The target is a DUF3889 domain-containing protein from Bacillaceae.

Target sequence: MKLLRTVPFLLLIGIFYWTIGVQAQIPPYAKWGQVAMKETKERYPNADIIDYHHIGRDTGTSTSTEKFKLWLKEDTREFGLLITITFDKQTEEIIDITSGETTRQQYNRV

Starting minibinder: MRIIIYFPGYPSTDEVRDAIIEVIRNASSSGSQVVFFVRSDGDEVFAKARYRRTGDRIIATVEEQYSSADLDQ

Predicted structure:
């Protein structure tokens, strides 16, 4: 009976729609995470990025900061990188990007 | 070696899967890994995975994934 062959096809379509319908939300910091990724690749083009975390956002009067920590492996060394992005709250234009290297202990405390 | 990657709530594209495999295939234990690359159309893709190796099997789960196109929505 040809009807039995359509059941597997409908099940595959249903499974496909189910997986598409269950999509994780884009985090609100994601735009600034992309900025952090690009800055890291520019400054450390040979480093492997092992880990990435959003530390948090601090909101001021006219500006906000987004902070990230990355764990990098570059040849014979591994280290953390703390990245702070300051931007205008209304325009979202970048005012400043700063970064600093950390030890493992410093990385784990933030 | 067998590498299994789960994409819970994320699109499973060959580009992201292959990028993750390339960097974790030689992993000796467990950890995390980030991949970040630019597609030919200029779309910038980010993914973070956590993985564990048991013997000759690596099991990874994508914990965060998006692209610049996703951010423009």
């Amino acid at each position: 009976m040809k009807l039995l062959r359509t059941v597997p096809f409908l099940l595959l379509i249903g499974i496909f729609y189910w997986t598409i319908g269950v999509q994780a939300q884009i985090p609100p910091y994601a735009k600034w995470g992309q900025v952090a990724m690009k800055e890291t690749k520019e400054r450390y083009p040979n480093a492997d990025i092992i880990d990435y975390h959003h530390i948090g956002r601090d909101t001021g009067t006219s500006t906000s900061t987004e902070k990230f920590k990355l764990w990098l492996k570059e040849d014979t060394r591994e280290f953390g990188l703390l990245i702070t992005i300051t931007f205008d709250k209304q325009t979202e234009e970048i005012i400043d990007i700063t970064s600093g290297e950390t030890t493992r202990q410093q990385y784990n405390r933030v | 070696m067998r590498i299994i990657i789960y994409f819970p709530g994320y699109p499973s594209t060959d580009e992201v899967r292959d990028a993750i495999i390339e960097v974790i295939r030689n992993a000796s234990s467990s950890g995390s890994q980030v991949v970040f690359f630019v597609r030919s159309d200029g779309d910038e893709v980010f993914a973070k995975a956590r993985y564990r190796r048991t013997g000759d099997r690596i099991i990874a789960t994508v914990e965060e994934q998006y692209s610049s196109a996703d951010l423009d929505q």

All structures and outcomes here are computed predictions, with no assay behind them.

The first candidate makes the binder mutations Arg2Glu and Ser32Thr, and predicted affinity rises. Position 2, in strand 1, has no lasting target contact in either form. In strand 2, Ser32 hydrogen-bonds to the target's Ile50 backbone and to Asp51. Threonine, one methyl group larger, keeps the first bond and packs against Asp51 instead. Its branched side chain suits a strand and may help, though the two mutations cannot be separated. This becomes the running best.

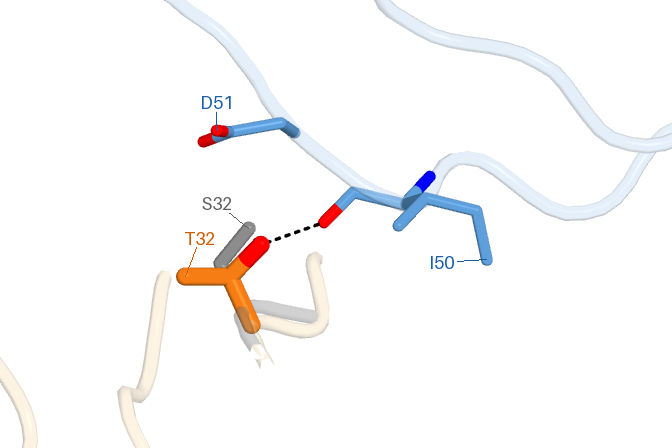
Ser32Thr beside target Ile50 and Asp51, with the old side chain gray, the new one orange and the target's residues blue. Dashes in these pictures mark polar contacts in a single prediction; the text counts only contacts that most of the models share.

Thr32Glu with Leu71Ala is predicted to weaken binding greatly, and no reliable pose emerges. Glutamate would bring a negative charge close to the target's Asp51. Leu71, in the binder's second helix, rests on target Ala30, Lys31 and Gln34, a patch that alanine is probably too short to cover.

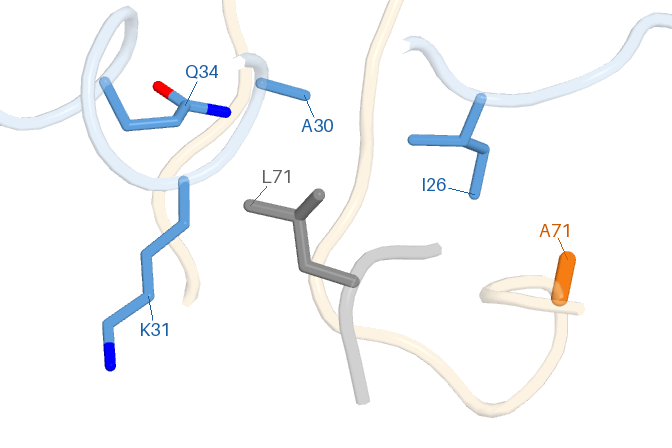
Leu71Ala, overlaid on the earlier pose, with target Ala30, Lys31 and Gln34.

The pair Phe36Lys and Tyr66Met scores far below the running best. Phe36, in strand 2, lies against Met37, Lys38 and Lys41 of the target's helix, where another lysine could be repelled. Tyr66, in strand 4, covers target Pro27, Ala30 and Gln34 and hydrogen-bonds to Tyr52. Methionine has neither its ring nor its hydroxyl. The new contacts are unknown, as the placement is uncertain.

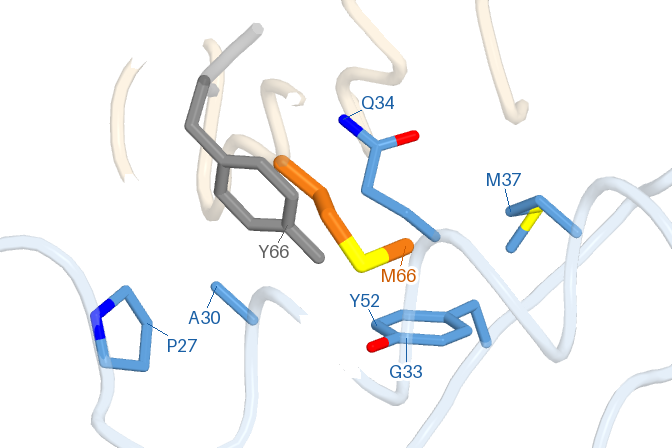
Tyr66Met, overlaid on the earlier pose, with target Pro27, Ala30, Gln34 and Tyr52.

When Phe36Lys is paired with Phe46Met, predicted affinity falls steeply, again without a dependable pose. Phe46, in strand 3, touches target Met37 and Tyr52, so this candidate removes two rings from around Met37. The lysine shared with the previous candidate is a suspect, but is never tested alone.

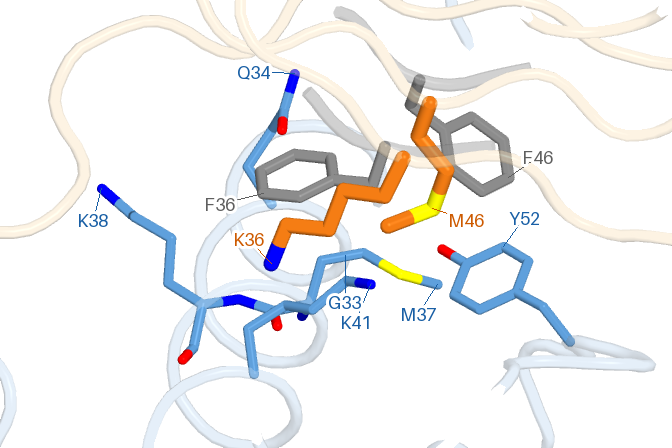
Phe36Lys and Phe46Met, overlaid on the earlier pose, with target Met37, Lys38, Lys41 and Tyr52.

With Tyr10Leu, Gln33Ala, Phe46Ile and Glu64Gln, predicted binding is much weaker. Leu10 preserves a loop contact with target Ala24, and Gln64, in strand 4, preserves a hydrogen bond to target Tyr29. In strand 2, however, Ala33 loses all of glutamine's bonds to target Asp48, Ile49 and Ile50, and neighboring Val34 loses its backbone bond to Ile49 and its packing on Met37. Ile46 keeps Met37 but trades Tyr52 for Gln34. New contacts from binder Val34 to Tyr52 and binder Ser68 to Gln34 apparently cannot offset the loosened pairing of binder and target strands.

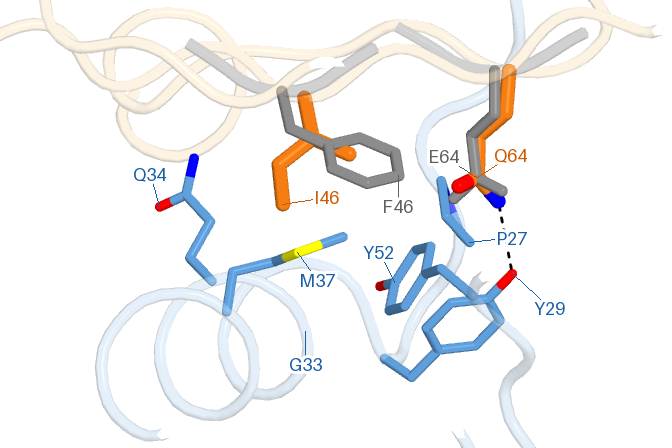
Phe46Ile and Glu64Gln with target Tyr29, Gln34, Met37 and Tyr52.

A candidate bearing Gly9Asn, Gln33Tyr, Glu44Gln and Asp70Lys is predicted to destabilize the complex severely. Before the change, loop residue Gly9 makes a backbone bond with target Ala24, Gln33 bonds to the target's strand, and Asp70, in helix 2, touches target Ile26. Glu44, in strand 3, forms a salt bridge with target Lys38, which neutral glutamine cannot do. Without a trustworthy pose, no single cause stands out.

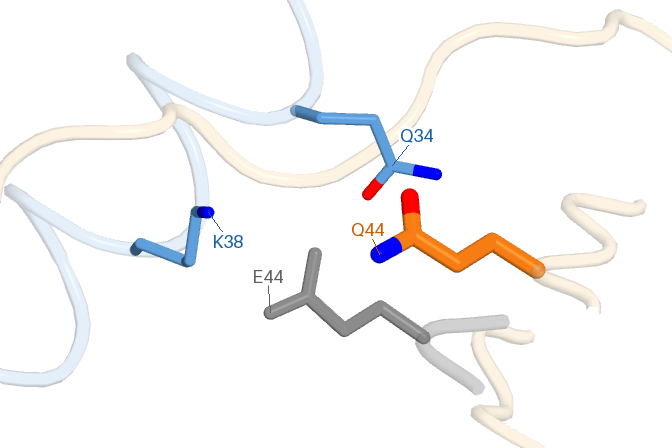
Glu44Gln, overlaid on the earlier pose, with target Gln34 and Lys38.

Glu44Arg and Glu64Asp together score far below the running best, leaving the binding mode unresolved. Arginine would turn the attraction to target Lys38 into repulsion. Aspartate retains the charge at position 64 but, being one carbon shorter, may not reach target Tyr29.

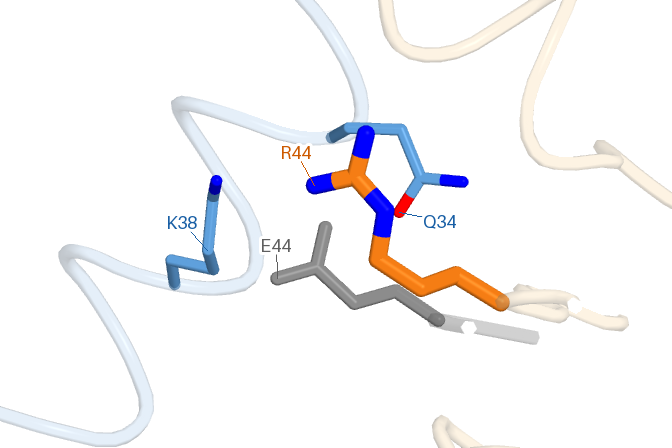
Glu44Arg, overlaid on the earlier pose, with target Gln34 and Lys38.

Predicted affinity falls sharply with Val34Ala, Phe36Ser, Ser67Val and Leu71Gly, and the binder finds no settled placement. Val34 packs against target Met37, Ile49 and Asp51, whereas Ser67, in strand 4, only grazes target Gln34. Shrinking positions 34, 36 and 71 at once plausibly strips away too much of the nonpolar surface that covers the target's helix.

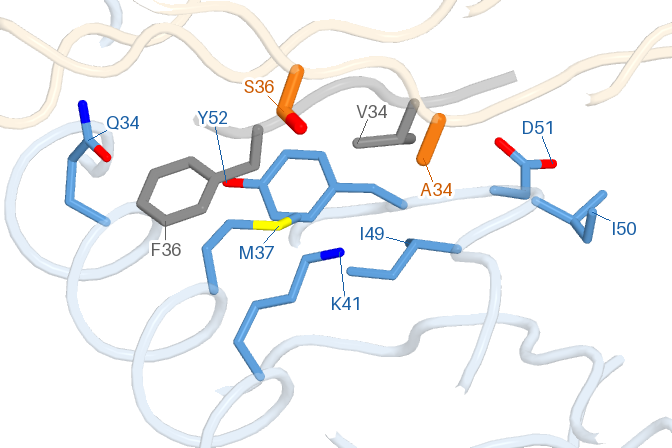
Val34Ala and Phe36Ser, overlaid on the earlier pose, with target Met37, Lys41, Ile49 and Asp51.

Combining Glu44Tyr, Lys48Asp, Tyr66Met and Leu71Ile is predicted to weaken binding drastically. The binder's Lys48, in strand 3, forms a salt bridge with target Asp51 and bonds to the Tyr52 backbone. Aspartate would set like charges together there, while Tyr44 gives up the bridge to Lys38. The other two mutations reshape the cover over target Ala30. No credible pose is available to check these inferences.

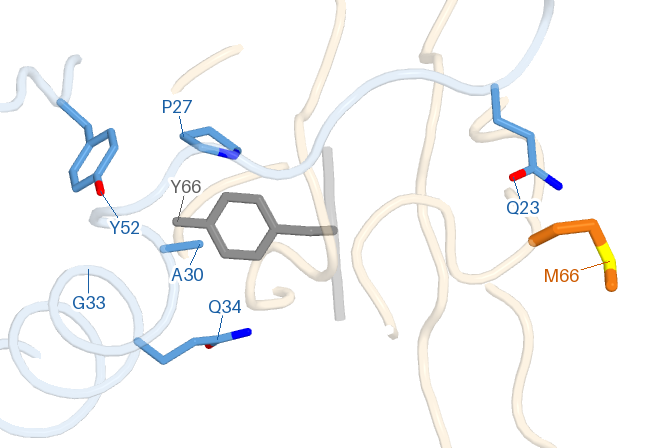
Tyr66Met, overlaid on the earlier pose, with target Pro27, Ala30, Gln34 and Tyr52.

For Thr32Phe with Leu71Tyr, predicted binding is far weaker and the docking is uncertain. Phenylalanine lacks the hydroxyl available for bonding to the target's Ile50 backbone, and tyrosine may be too bulky for leucine's place against target Ala30 and Lys31.

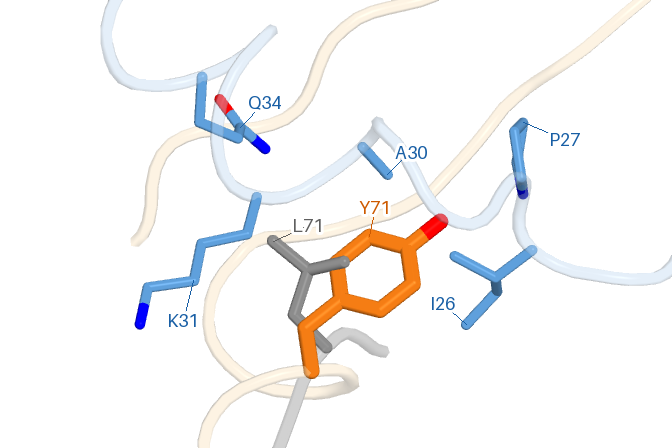
Leu71Tyr, overlaid on the earlier pose, with target Ala30, Lys31 and Gln34.

Phe36Tyr and Phe46Tyr leave predicted affinity about unchanged. Both rings keep their target partners: Met37, Lys38 and Lys41 for position 36, and Met37 and Tyr52 for position 46. The added hydroxyls seem tolerated but make no new bonds to the target. Binder Glu44 loses its packing and salt bridge with Lys38, and Leu71 its contact with Gln34, so that bridge appears dispensable here. The running best stays as it is.

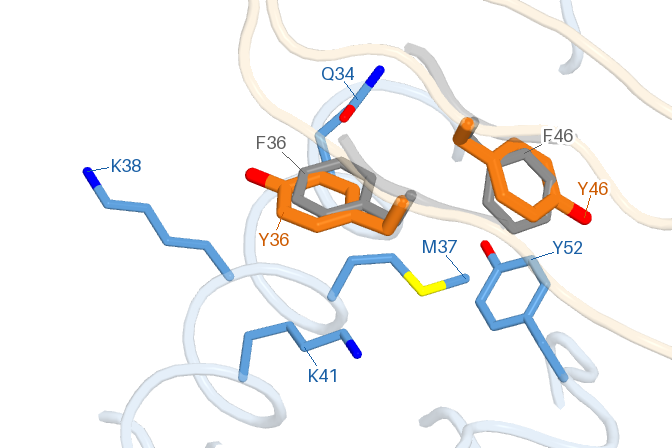
Phe36Tyr and Phe46Tyr with target Met37, Lys38, Lys41 and Tyr52.

The candidate with Thr32Ser, Gln33Arg, Ala49Val and Tyr66Phe scores far below the running best. Ser32 regains its bond to target Asp51, and Arg33 forms a salt bridge with target Asp48, though it drops glutamine's bond to the Ile49 backbone. Binder position 49, in strand 3, makes no stable contact either way. Phe66 loses the hydrogen bond to target Tyr52 and the packing on Pro27 and Gln34, keeping only Ala30, and Glu44's backbone no longer bonds to Gln34. The tyrosine hydroxyl may therefore hold the ring in place, although other mutations accompany its removal.

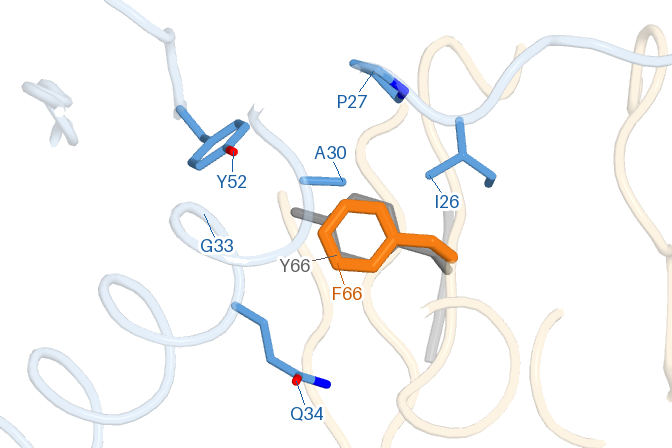
Tyr66Phe with target Pro27, Ala30, Gln34 and Tyr52.

Gly9Tyr, Phe36Gln, Asp70Gln and Leu71Phe are predicted to destabilize the complex greatly, with no convincing pose. Glutamine at 36 replaces the ring on target Met37 with a polar group. The large side chains at 9 and 71 could crowd target Ala24 and Ala30, and the effect of Gln70 near target Ile26 is unclear.

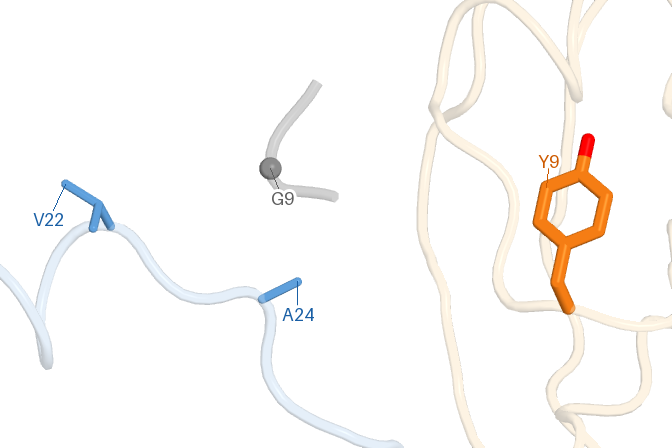
Gly9Tyr, overlaid on the earlier pose, with target Val22 and Ala24.

With Gln33Arg, Arg39Asp, Phe46Leu and Ile59Thr, predicted binding is stronger. Arg33 replaces glutamine's hydrogen bond to target Asp48 with a salt bridge, packs along Asp48 and Ile50, and keeps the backbone pairing with Ile50 while giving up the bond to Ile49. Leu46 holds both Met37 and Tyr52, so an aromatic ring seems unnecessary there. Positions 39 and 59, in strands 2 and 4, have no persistent target contacts. Binder Phe36 gains packing on Gln34 and Glu64 on Tyr52, while Thr32 loses its touch on Asp51. Arg33 also appeared in a candidate that scored much lower, so its bridge alone does not ensure a gain. All four mutations pass into the new running best.

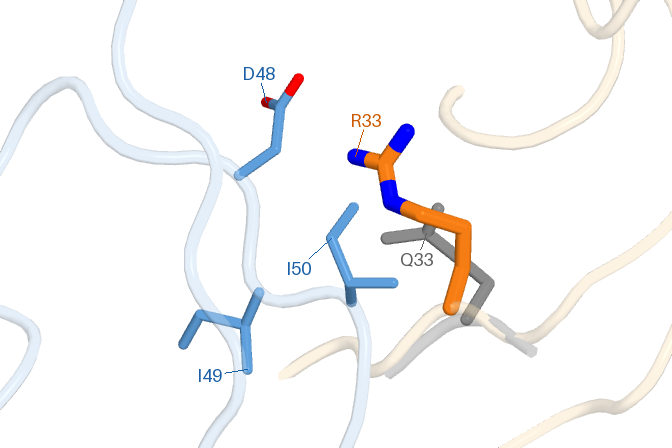
Gln33Arg with target Asp48, Ile49 and Ile50.

Predicted affinity falls when Gly9Asp and Leu46Ile are introduced. Asp9 retains the backbone bond with target Ala24. Ile46 again keeps Met37 but exchanges Tyr52 for Gln34, suggesting that a side chain branched next to the backbone fits this spot less well. Binder Arg33 also loses its packing and bridge with Asp48, and Phe36 its contact with Gln34.

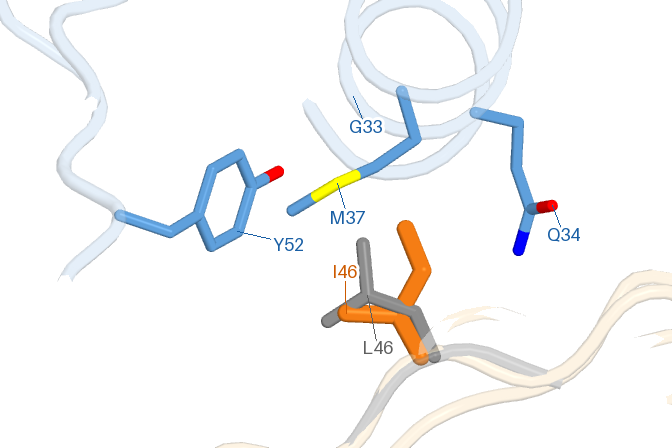
Leu46Ile with target Gln34, Met37 and Tyr52.

Glu44Lys, Lys48Asn, Glu64Ala and Tyr66Asn together score far below the running best and yield no reliable complex. Binder positions 48, 64 and 66 all touch target Tyr52, and all become shorter. The mutations at 44 and 48 also remove the charges that complement target Lys38 and Asp51, so several losses probably add up.

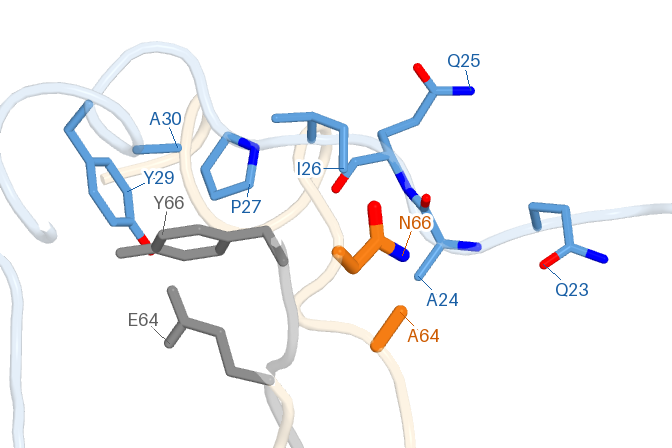
Tyr66Asn and Glu64Ala, overlaid on the earlier pose, with target Pro27, Tyr29 and Ala30.

Predicted binding is much weaker for Val34Ala, Glu44Trp, Lys48Tyr and Ser68His, whose placement is doubtful. Alanine would leave space where valine meets target Met37, Ile49, Asp51 and Tyr52, and the aromatic residues at 44 and 48 cannot form salt bridges. Ser68, in helix 2, merely brushes target Gln34, so its part is hard to judge.

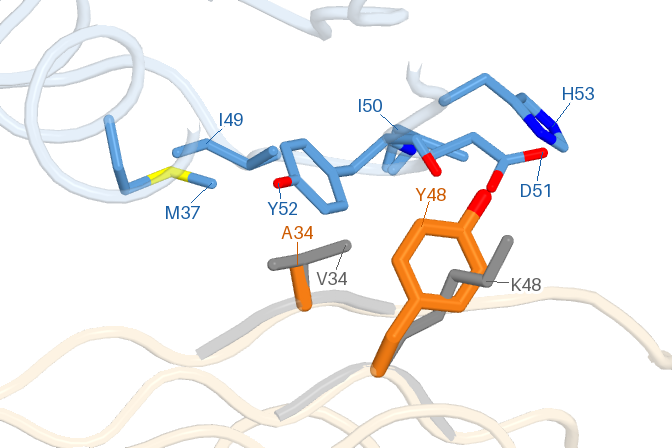
Lys48Tyr and Val34Ala, overlaid on the earlier pose, with target Met37, Ile49, Asp51 and Tyr52.

The set Thr32Arg, Glu64Val, Tyr66Met and Ser68Tyr is predicted to weaken binding heavily. Val64 and Met66 cannot reproduce the hydrogen bonds to target Tyr29 and Tyr52. The other mutations put large side chains where small ones sat beside target Ile50 and Gln34. No clear pose results, so any crowding is conjecture.

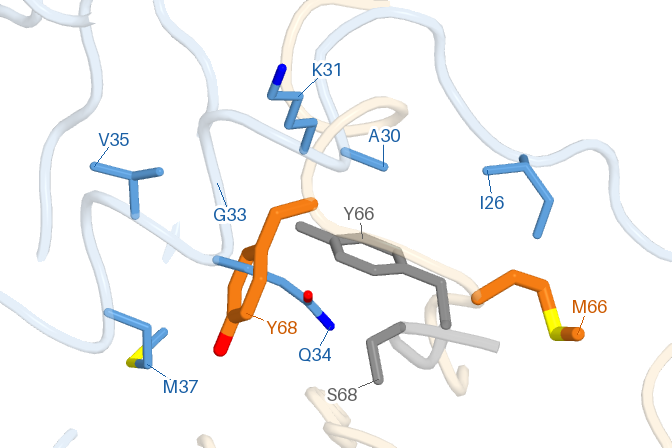
Tyr66Met and Ser68Tyr, overlaid on the earlier pose, with target Ala30, Lys31 and Gln34.

Phe36Tyr with Leu71Val scores below the running best. Tyr36 keeps target Met37 and Lys38 but loses Gln34 and Lys41, and the shorter Val71 keeps Ala30 and Lys31 but also loses Gln34. Binder Arg33 parts from Asp48 and loses its backbone bond with Ile50. Tyr36 was tolerated earlier, which casts suspicion on valine, though the surrounding residues now differ.

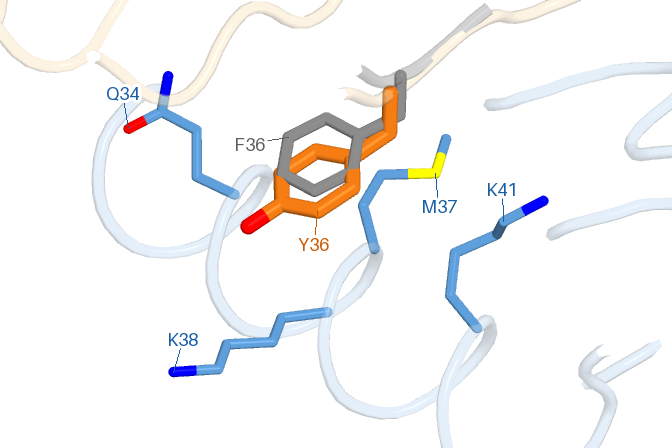
Phe36Tyr with target Gln34, Met37, Lys38 and Lys41.

The best design overall carries Arg2Glu, Ser32Thr, Gln33Arg, Arg39Asp, Phe46Leu and Ile59Thr. It has a confidently modelled interface and is predicted to bind far more strongly than the start.

Final sequence: MEIIIYFPGYPSTDEVRDAIIEVIRNASSSGTRVVFFVDSDGDEVLAKARYRRTGDRITATVEEQYSSADLDQ

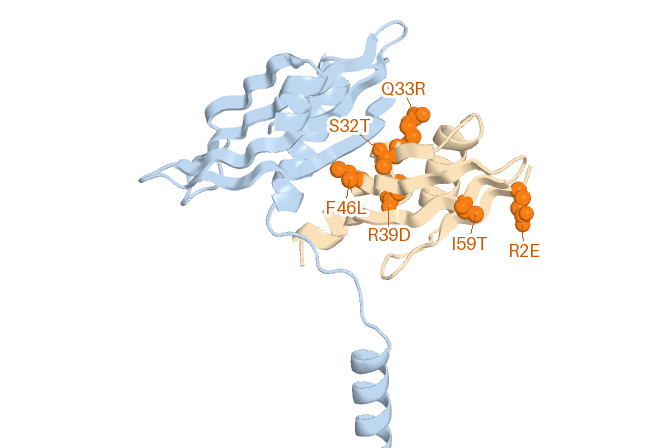
The final complex, with the target pale blue, the binder pale orange and the side chains that differ from the start as orange spheres.

Since every candidate combines mutations, preferences at single positions remain inferences. The predictions favor a binder that pairs with the target's strand at Ile49 and Ile50 through the backbone of positions 33 and 34, with a small hydroxyl side chain such as threonine at 32. They favor nonpolar cover for the target's helix: Val34, Phe36 and Leu46 around Met37, and Tyr66 and Leu71 over Ala30 and Gln34, with Tyr66 also bonding to Tyr52. Around this core, they favor binder Arg33 opposite Asp48, Lys48 opposite Asp51, Glu44 opposite Lys38 and Glu64 within reach of Tyr29, while the Gly9 backbone holds Ala24. They disfavor smaller side chains at 34, 66 or 71, nonaromatic polar residues at 36, isoleucine at 46, large residues at 32, loss of the Tyr66 hydroxyl, and charges that match those of the facing target residues.